Interviewer: The target is a DUF2199 domain-containing protein from Bacteroidota, possibly just one domain of it: MDNYKYTCSVCGEEHNEWPALGFISPDHYSYLSDEDKENIAVLDEDCCVIKHATQVDRFIRGVLVQKVQDSCQDLDYGLWVSLSEKSFEDYLEHYDDEDYKTSYFGWLCNKIPGYTFEKSIPATVYTQKGNQRPVIVPHKDFDHPFVHDYYNGITVEEAECRVAAMLRNLENG

The starting minibinder is: MRIRTSSREAEENLRELWRRAEARGITPEEFAERLVASGLAKKARVEGDEIVVEPKIILFKREKEEGLEELRRRLS

Backbone model:
Amino acid sequence: MDNYKYTCSVCGEEHNEWPALGFISPDHYSYLSDEDKENIAVLDEDCCVIKHATQVDRFIRGVLVQKVQDSCQDLDYGLWVSLSEKSFEDYLEHYDDEDYKTSYFGWLCNKIPGYTFEKSIPATVYTQKGNQRPVIVPHKDFDHPFVHDYYNGITVEEAECRVAAMLRNLENG
Amino acid sequence: MRIRTSSREAEENLRELWRRAEARGITPEEFAERLVASGLAKKARVEGDEIVVEPKIILFKREKEEGLEELRRRLS
Repeated sequence: MDNYKYTCSVCGEEHNEWPALGFISPDHYSYLSDEDKENIAVLDEDCCVIKHATQVDRFIRGVLVQKVQDSCQDLDYGLWVSLSEKSFEDYLEHYDDEDYKTSYFGWLCNKIPGYTFEKSIPATVYTQKGNQRPVIVPHKDFDHPFVHDYYNGITVEEAECRVAAMLRNLENG
Repeated sequence: MRIRTSSREAEENLRELWRRAEARGITPEEFAERLVASGLAKKARVEGDEIVVEPKIILFKREKEEGLEELRRRLS
């Protein structure tokens, strides 16, 4: 974990930077059989399309920034959001346009560990200048613990617990 | 040992994680088990000189990947 230490440009103090943890695909893709993944779906690092018999699901990858209380840094999640056909096509058309700024409505498509999900969380997805992934903002009025934590922030202890549970198991004997 | 996986981003990520685990004396078989137990991989196993991984959660970066050309062709 020592590789994540940085001197903060705001306060000048040395901090550990949390690695961002991202889902490789929307949950809808991960539940497909290997045959369906090959035959009806396309997945890359930033986009996913699943062509069912009666509908097409379209997803893009973005960054959700979880505020951490009393910290110079936040905890980033790489998450997938389903979009309408119109929004998805607009995103693809402008994917390489570093100055194109817009927003889309969508639904979160990953179940974040530590929470239970009975229905998808609605969000707005904002494209960013430069070569940056879009930013995902869940809708404030949606009544779910994840949304409450997003807007209120989590403790440093909670943020470190979420990251350490995954990475510590890989490195500690 | 080599990492084999379907995602280029995941492959680079897993190579670094394996390098760190190997440096601490973790065997390929134990690394595969830990990847699944931690939730970073859906499946992982050792096949000969490869660690074969179906990834789920990876170390994520803020910058977009280049080249949606293949995706666009397959969707056209």

Designer: All structures and binding outcomes here are computed predictions, not measurements.

Interviewer: The first trial mutates binder leucine 40 to tyrosine and glutamate 63 to glutamine. What do the original residues touch?

Designer: Leu40, in a loop, packs against the target's Met166 and Leu170, while Glu63, in helix 3, hydrogen-bonds through its backbone to the target's Arg133. The calculation strongly disfavors the pair. Tyr40 moves to the target's Val10 and Leu167, and Gln63 loses the hydrogen bond. The ring may fit leucine's spot poorly, though either mutation could be responsible.

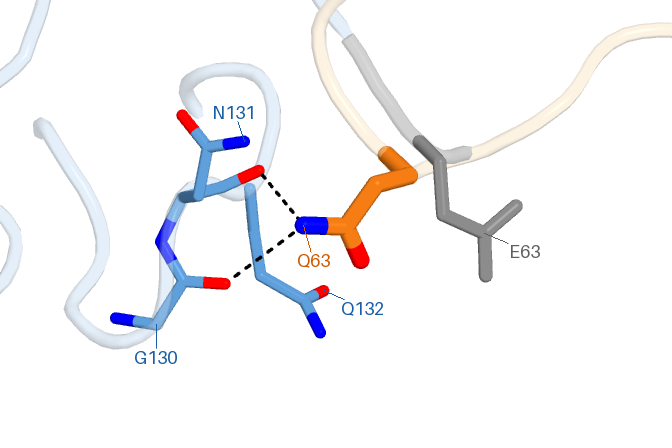
Glutamate 63 to glutamine near the target's Gly130, Asn131 and Gln132, with old side chains gray, new ones orange and target residues blue throughout the close-ups. Throughout, dashed lines are the polar contacts of just the one model drawn; a bond that most other predictions lack is treated as absent in the text.

Interviewer: What about arginine 34 to glutamate with arginine 62 to alanine?

Designer: Arg34, in helix 2, hydrogen-bonds to the backbone of the target's Asn169 and Asn172; Arg62 forms a salt bridge with its Asp76. This variant is expected to be a weaker binder. Those interactions vanish, plausibly because glutamate cannot donate hydrogen bonds to backbone carbonyls and alanine has no charge.

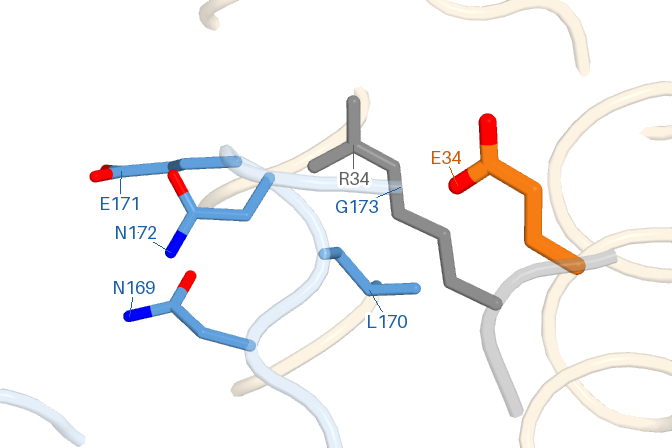
Arginine 34 to glutamate beside target residues Asn169 through Gly173.

Interviewer: Next come proline 55 to valine, phenylalanine 60 to asparagine and leucine 68 to arginine.

Designer: Pro55 grazes the target's Ile24, and Leu68 lies against its Cys47 and Tyr95. Phe60, in strand 4, nestles among target residues including Ala20, Val63 and Gly78. The combination is heavily disfavored, and no reliable binding arrangement emerges. Making two hydrophobic contacts polar is a possible cause.

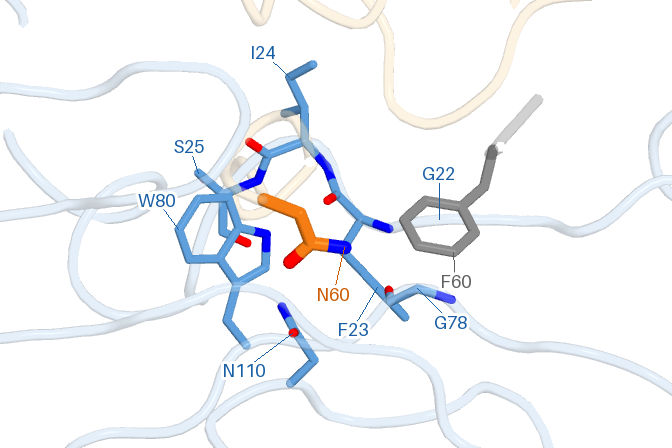
Phenylalanine 60 to asparagine, overlaid on the earlier pose, with target residues including Gly22, Phe23 and Trp80.

Interviewer: And arginine 34 to serine with leucine 35 to valine?

Designer: Both helix 2 residues touch the target's Leu170, and Arg34 also makes its hydrogen bonds. The prediction is weaker binding. Neither replacement keeps a steady contact, probably because both are too short to reach.

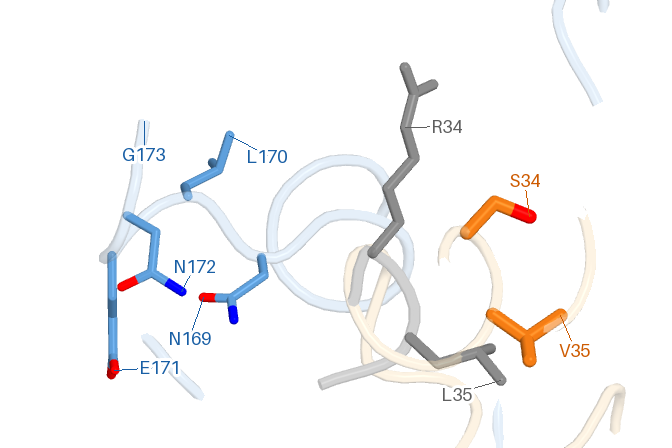
Arginine 34 to serine and leucine 35 to valine near target residues Asn169 through Gly173.

Interviewer: How do isoleucine 26 to methionine, isoleucine 57 to proline and phenylalanine 60 to tyrosine fare?

Designer: Ile26 rests on the target's Glu171, Ile57 on its Leu21 and Phe23, and Phe60 in its pocket by Ala20. A much weaker binder is expected, with no dependable pose. Proline may disrupt strand 4, which pairs with the target's backbone, but its effect isn't isolated.

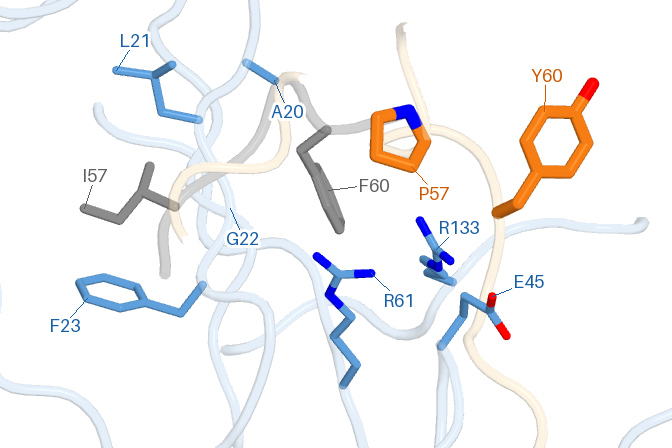
Phenylalanine 60 to tyrosine and isoleucine 57 to proline, overlaid on the earlier pose, with target residues including Ala20 through Phe23.

Interviewer: What does leucine 17 to tyrosine do alone?

Designer: Leu17, in helix 1, contacts the target's Leu170. The calculation disfavors the mutation. Tyr17 keeps that contact, but binder Arg20 loses its salt bridge to the target's Glu171. In this setting, the ring may unsettle its neighbors.

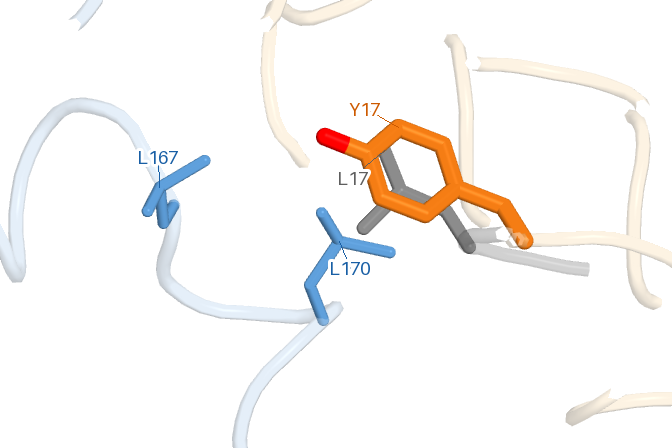
Leucine 17 to tyrosine beside the target's Leu167 and Leu170.

Interviewer: Now phenylalanine 31 to leucine, arginine 34 to lysine and lysine 64 to methionine.

Designer: Phe31 and Arg34 meet the target's Leu170. Lys64, in helix 3, hydrogen-bonds to the backbone of its Tyr95 and lies along its Asn131 to Arg133. Predicted binding is far weaker. The model cannot place this variant confidently, so contacts offer no explanation, though chemically lysine has fewer hydrogen-bond donors than arginine and methionine's side chain has none.

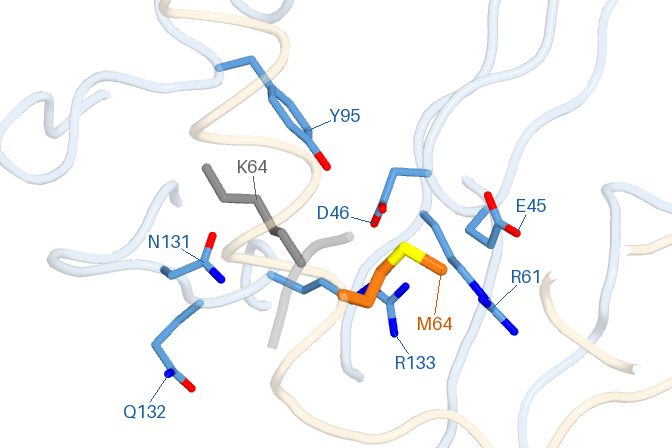
Lysine 64 to methionine, overlaid on the earlier pose, with target residues including Tyr95, Asn131 and Arg133.

Interviewer: What about lysine 56 to histidine?

Designer: Lys56, just before strand 4, makes a backbone hydrogen bond with the target's Ile24. This mutation is disfavored. His56 keeps the bond and adds contact with the target's Phe23, while binder Lys42 loses a hydrogen bond to the target's Ser30. These contacts don't clearly explain the result.

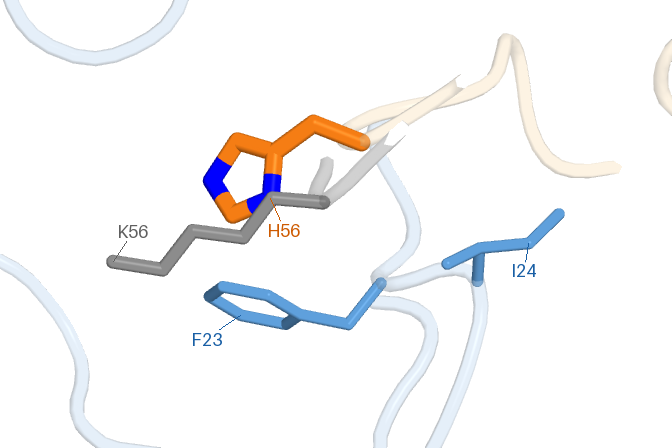
Lysine 56 to histidine beside the target's Phe23 and Ile24.

Interviewer: The next trial combines glutamate 16 to phenylalanine, lysine 64 to threonine and glutamate 65 to leucine.

Designer: Glu16 has no steady contact. Lys64 and Glu65 both hydrogen-bond to the target's Tyr95, and Glu65 also lies against its Glu45. The calculation disfavors this by a wide margin. The pose shifts, with Leu65 taking over the target's Ala20, Val63 and Gly78 from binder Phe60. Thr64 gives up lysine's contacts, and Phe16 only brushes the target. The cost could come from any of these changes.

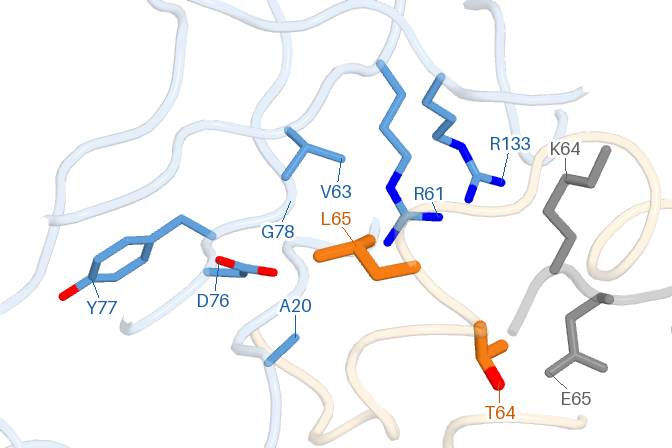
Glutamate 65 to leucine and lysine 64 to threonine, with the old binder overlaid on the new pose, near target residues including Ala20, Val63 and Gly78.

Interviewer: And phenylalanine 60 to methionine by itself?

Designer: Phe60 fills that pocket and pairs its backbone with the target's Ala20. The variant is expected to bind more weakly. Met60 retains only the backbone bond, and binder Lys61 and Arg62 lose theirs to the target's Arg133. Removing the ring probably leaves this design's pocket underfilled.

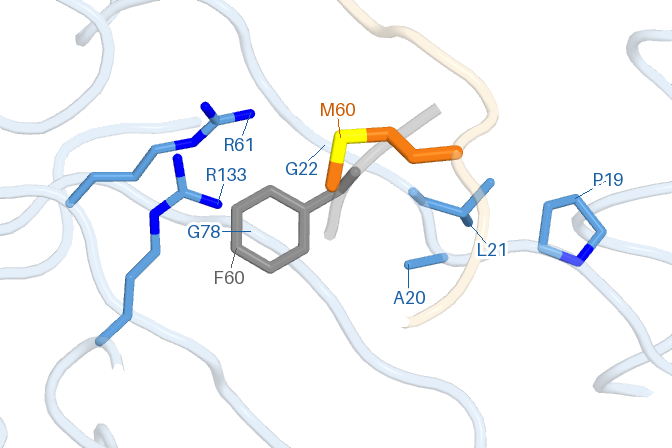
Phenylalanine 60 to methionine among target residues including Ala20, Gly78 and Arg133.

Interviewer: What happens with arginine 34 to histidine and lysine 64 to tryptophan?

Designer: The originals hydrogen-bond to the target's backbone, Arg34 at Asn169 and Asn172, Lys64 at Tyr95. The pair is strongly disfavored, leaving no trustworthy pose. Rigid rings may be unable to reproduce what these long, flexible side chains do.

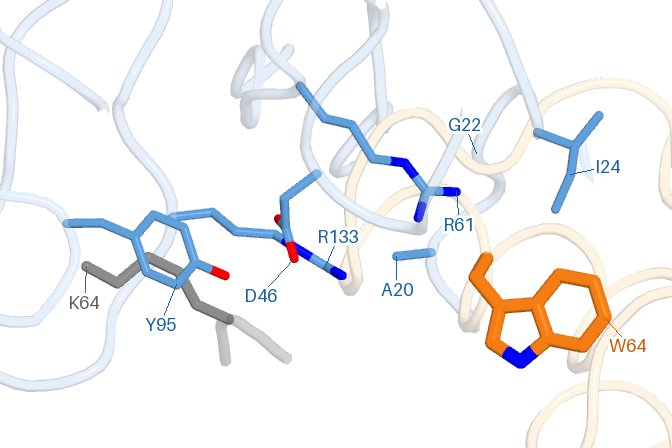
Lysine 64 to tryptophan, overlaid on the earlier pose, with target residues including Asp46, Tyr95 and Arg133.

Interviewer: How about glutamate 65 to methionine with leucine 71 to valine?

Designer: Glu65 sits against the target's Glu45, and Leu71, in a loop, against its Val42 and Cys47. This is expected to be a stronger binder and becomes the best design so far. Met65 enters the pocket at the target's Ala20, Val63 and Gly78, with a backbone bond to its Arg133, while Val71 moves to its Tyr95. Trading an acid in acidic surroundings for hydrophobic packing may help. But Leu65 reaches the same pocket in a disfavored variant, so occupying it isn't sufficient, and Val71 may share the credit.

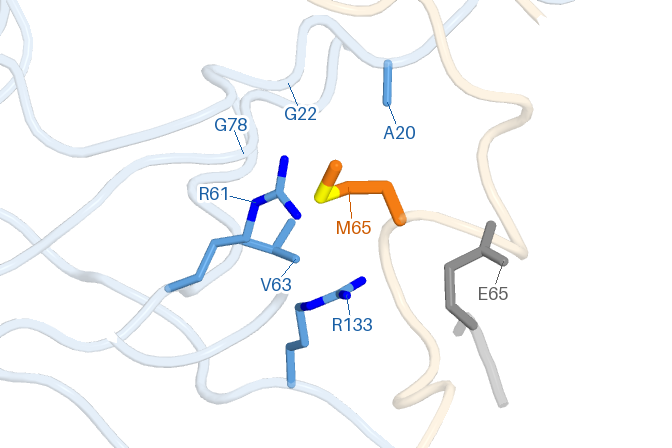
Glutamate 65 to methionine, with the old binder overlaid on the new pose, near target residues including Ala20, Val63 and Gly78.

Interviewer: What does lysine 56 to histidine do on this background?

Designer: Lys56 still pairs its backbone with the target's Ile24. Against the best design so far, the calculation disfavors it again. His56 adds the target's Phe23, and binder Arg20 gains a salt bridge to the target's Asp2, so the contacts leave the loss unexplained.

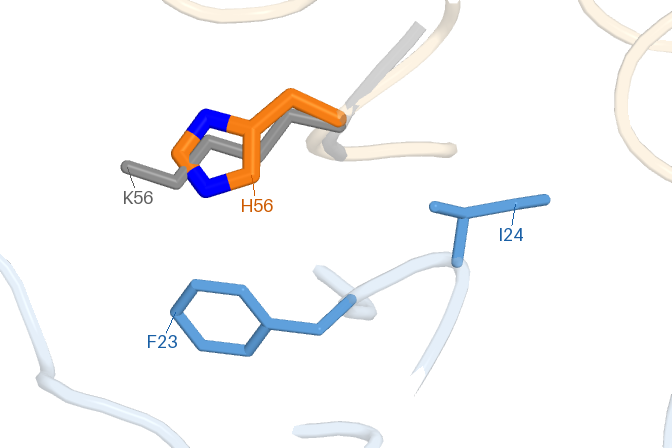
Lysine 56 to histidine with the target's Phe23 and Ile24.

Interviewer: And leucine 40 to isoleucine?

Designer: Leu40 covers the target's Met166 and Leu170. The expectation is a far weaker binder. Ile40 makes no steady contact. With tyrosine also leaving this spot, the site seems to need leucine's shape as well as its hydrophobicity.

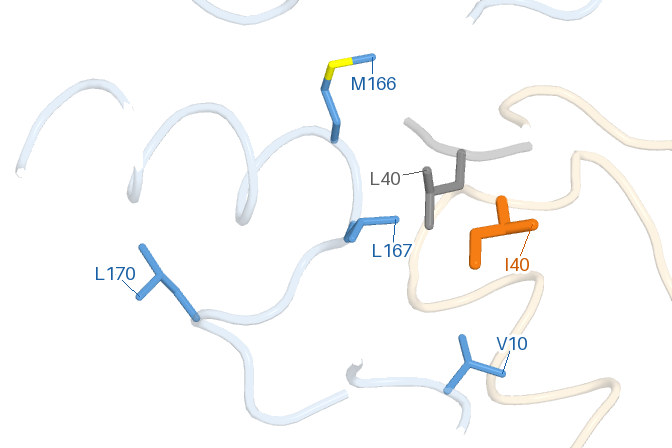
Leucine 40 to isoleucine near the target's Val10, Met166, Leu167 and Leu170.

Interviewer: Next are leucine 17 to tyrosine, phenylalanine 60 to methionine and glutamate 69 to histidine.

Designer: Leu17 touches the target's Leu170, and Glu69, in a loop, skims its Glu45. Phe60 now packs only against the target's Gly22 and Arg61. The calculation favors the trio, making it the best design so far. Tyr17 keeps its contact, Met60 keeps the backbone bond to the target's Ala20, and His69 brushes the target's Tyr95. The first two are disfavored individually on the starting design, but with Met65 in the pocket, the ring at 60 may be dispensable. Removing another acid could also help; none is isolated here.

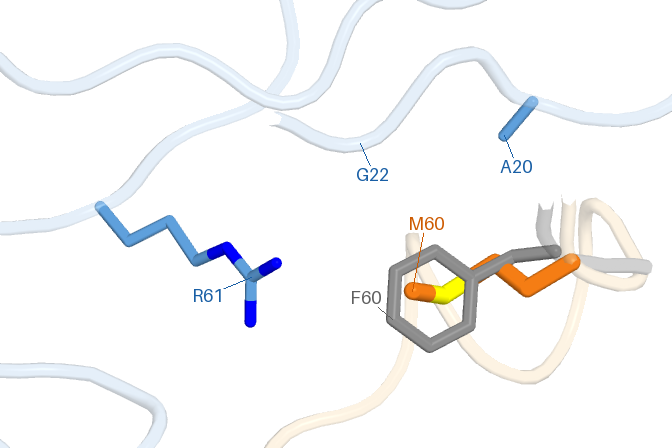
Phenylalanine 60 to methionine beside the target's Ala20, Gly22 and Arg61.

Interviewer: What about arginine 34 to histidine, isoleucine 57 to valine and leucine 59 to tryptophan?

Designer: Arg34 holds its usual hydrogen bonds. On strand 4, Ile57 touches the target's Leu21, Phe23, Pro113 and Met166, and Leu59 its Pro19, Leu21 and Leu167. Much weaker binding is predicted. His34 loses the hydrogen bonds, Val57 drops the target's Pro113 and Met166, and Trp59 trades its Leu21 for Met1. Binder Leu35 and Leu40 also leave the target's Leu170, suggesting that the hydrophobic patch no longer fits snugly.

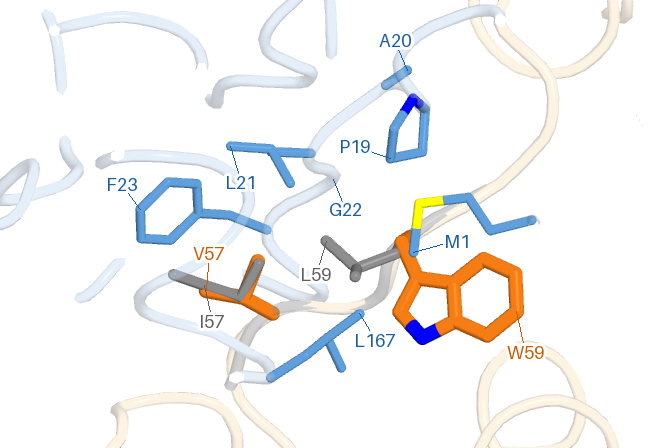
Leucine 59 to tryptophan and isoleucine 57 to valine with target residues including Pro19, Leu21, Phe23 and Leu167.

Interviewer: And isoleucine 58 to valine?

Designer: Ile58, also on strand 4, pairs its backbone with the target's Gly22 and packs against its Ile24. The mutation is favored and gives the best design so far. Val58 preserves both interactions, while binder Tyr17 gains the target's Leu167, and binder Lys42 trades the target's Ser30 for Tyr31. A smaller, strand-friendly side chain may let the binder settle better, though the contacts don't establish that.

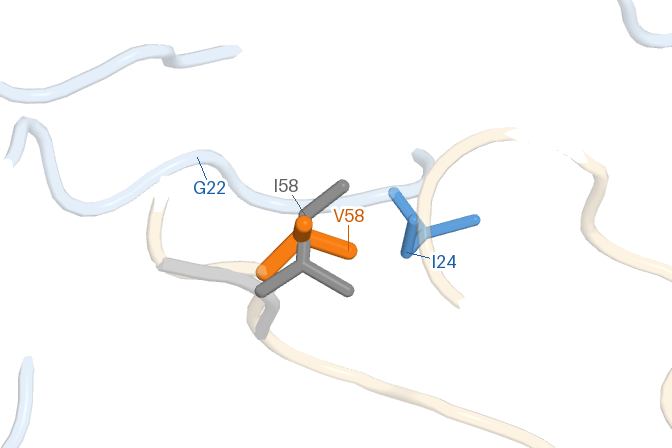
Isoleucine 58 to valine beside the target's Gly22 and Ile24.

Interviewer: What about valine 71 to alanine?

Designer: By now Val71 only grazes the target's Tyr95 and Asp96. Predicted binding is essentially unchanged, so valine stays. Ala71 has no steady contact, suggesting this position contributes little here.

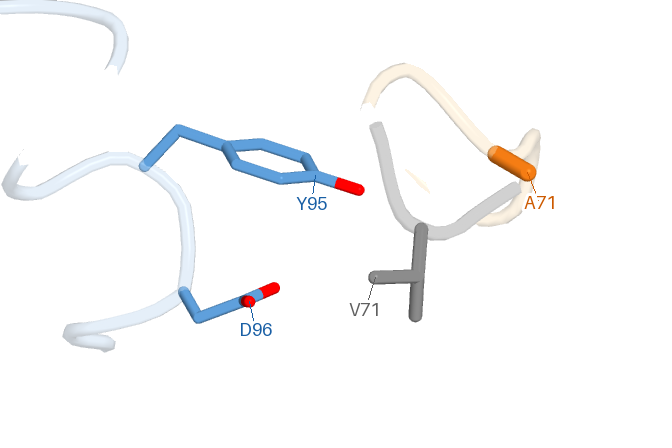
Valine 71 to alanine near the target's Tyr95 and Asp96.

Interviewer: Which design is best overall?

Designer: The one carrying Tyr17, Val58, Met60, Met65, His69 and Val71. It has a confidently modelled interface and is expected to be a much stronger binder than the start: MRIRTSSREAEENLREYWRRAEARGITPEEFAERLVASGLAKKARVEGDEIVVEPKIVLMKREKMEGLHEVRRRLS

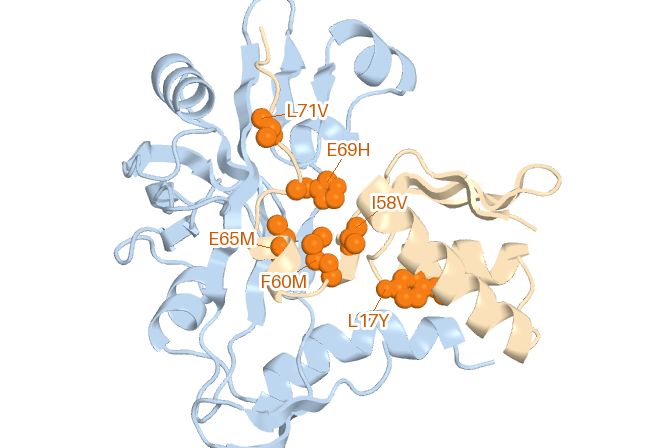
The final complex, with the target pale blue, the binder pale orange and side chains that differ from the start as orange spheres.

Interviewer: So what does this target want from a binder?

Designer: The predictions favor a strand whose backbone, at binder positions 56, 58 and 60, pairs with the target's Ile24, Gly22 and Ala20. They favor valine at 58, flanked by Ile57 and Leu59 on the hydrophobic surface around the target's Leu21.

At the target's Met166, Leu167 and Leu170, they favor close hydrophobic packing from binder positions 17, 35 and especially Leu40, with Arg34 reaching the nearby target backbone. Every variant replacing that arginine is disfavored, though always alongside other mutations.

The pocket at the target's Ala20, Val63 and Gly78 appears to need a hydrophobic occupant, first Phe60 and later Met65. In the final design, binder Leu68 lies against the target's Tyr95 and Asn131 to Arg133.

The calculations argue against isoleucine at 40, histidine at 56, and removing the ring at 60 with nothing else to fill the pocket. Less certainly, they discourage tyrosine at 40, replacing Lys64, and putting proline or tryptophan in the pairing strand.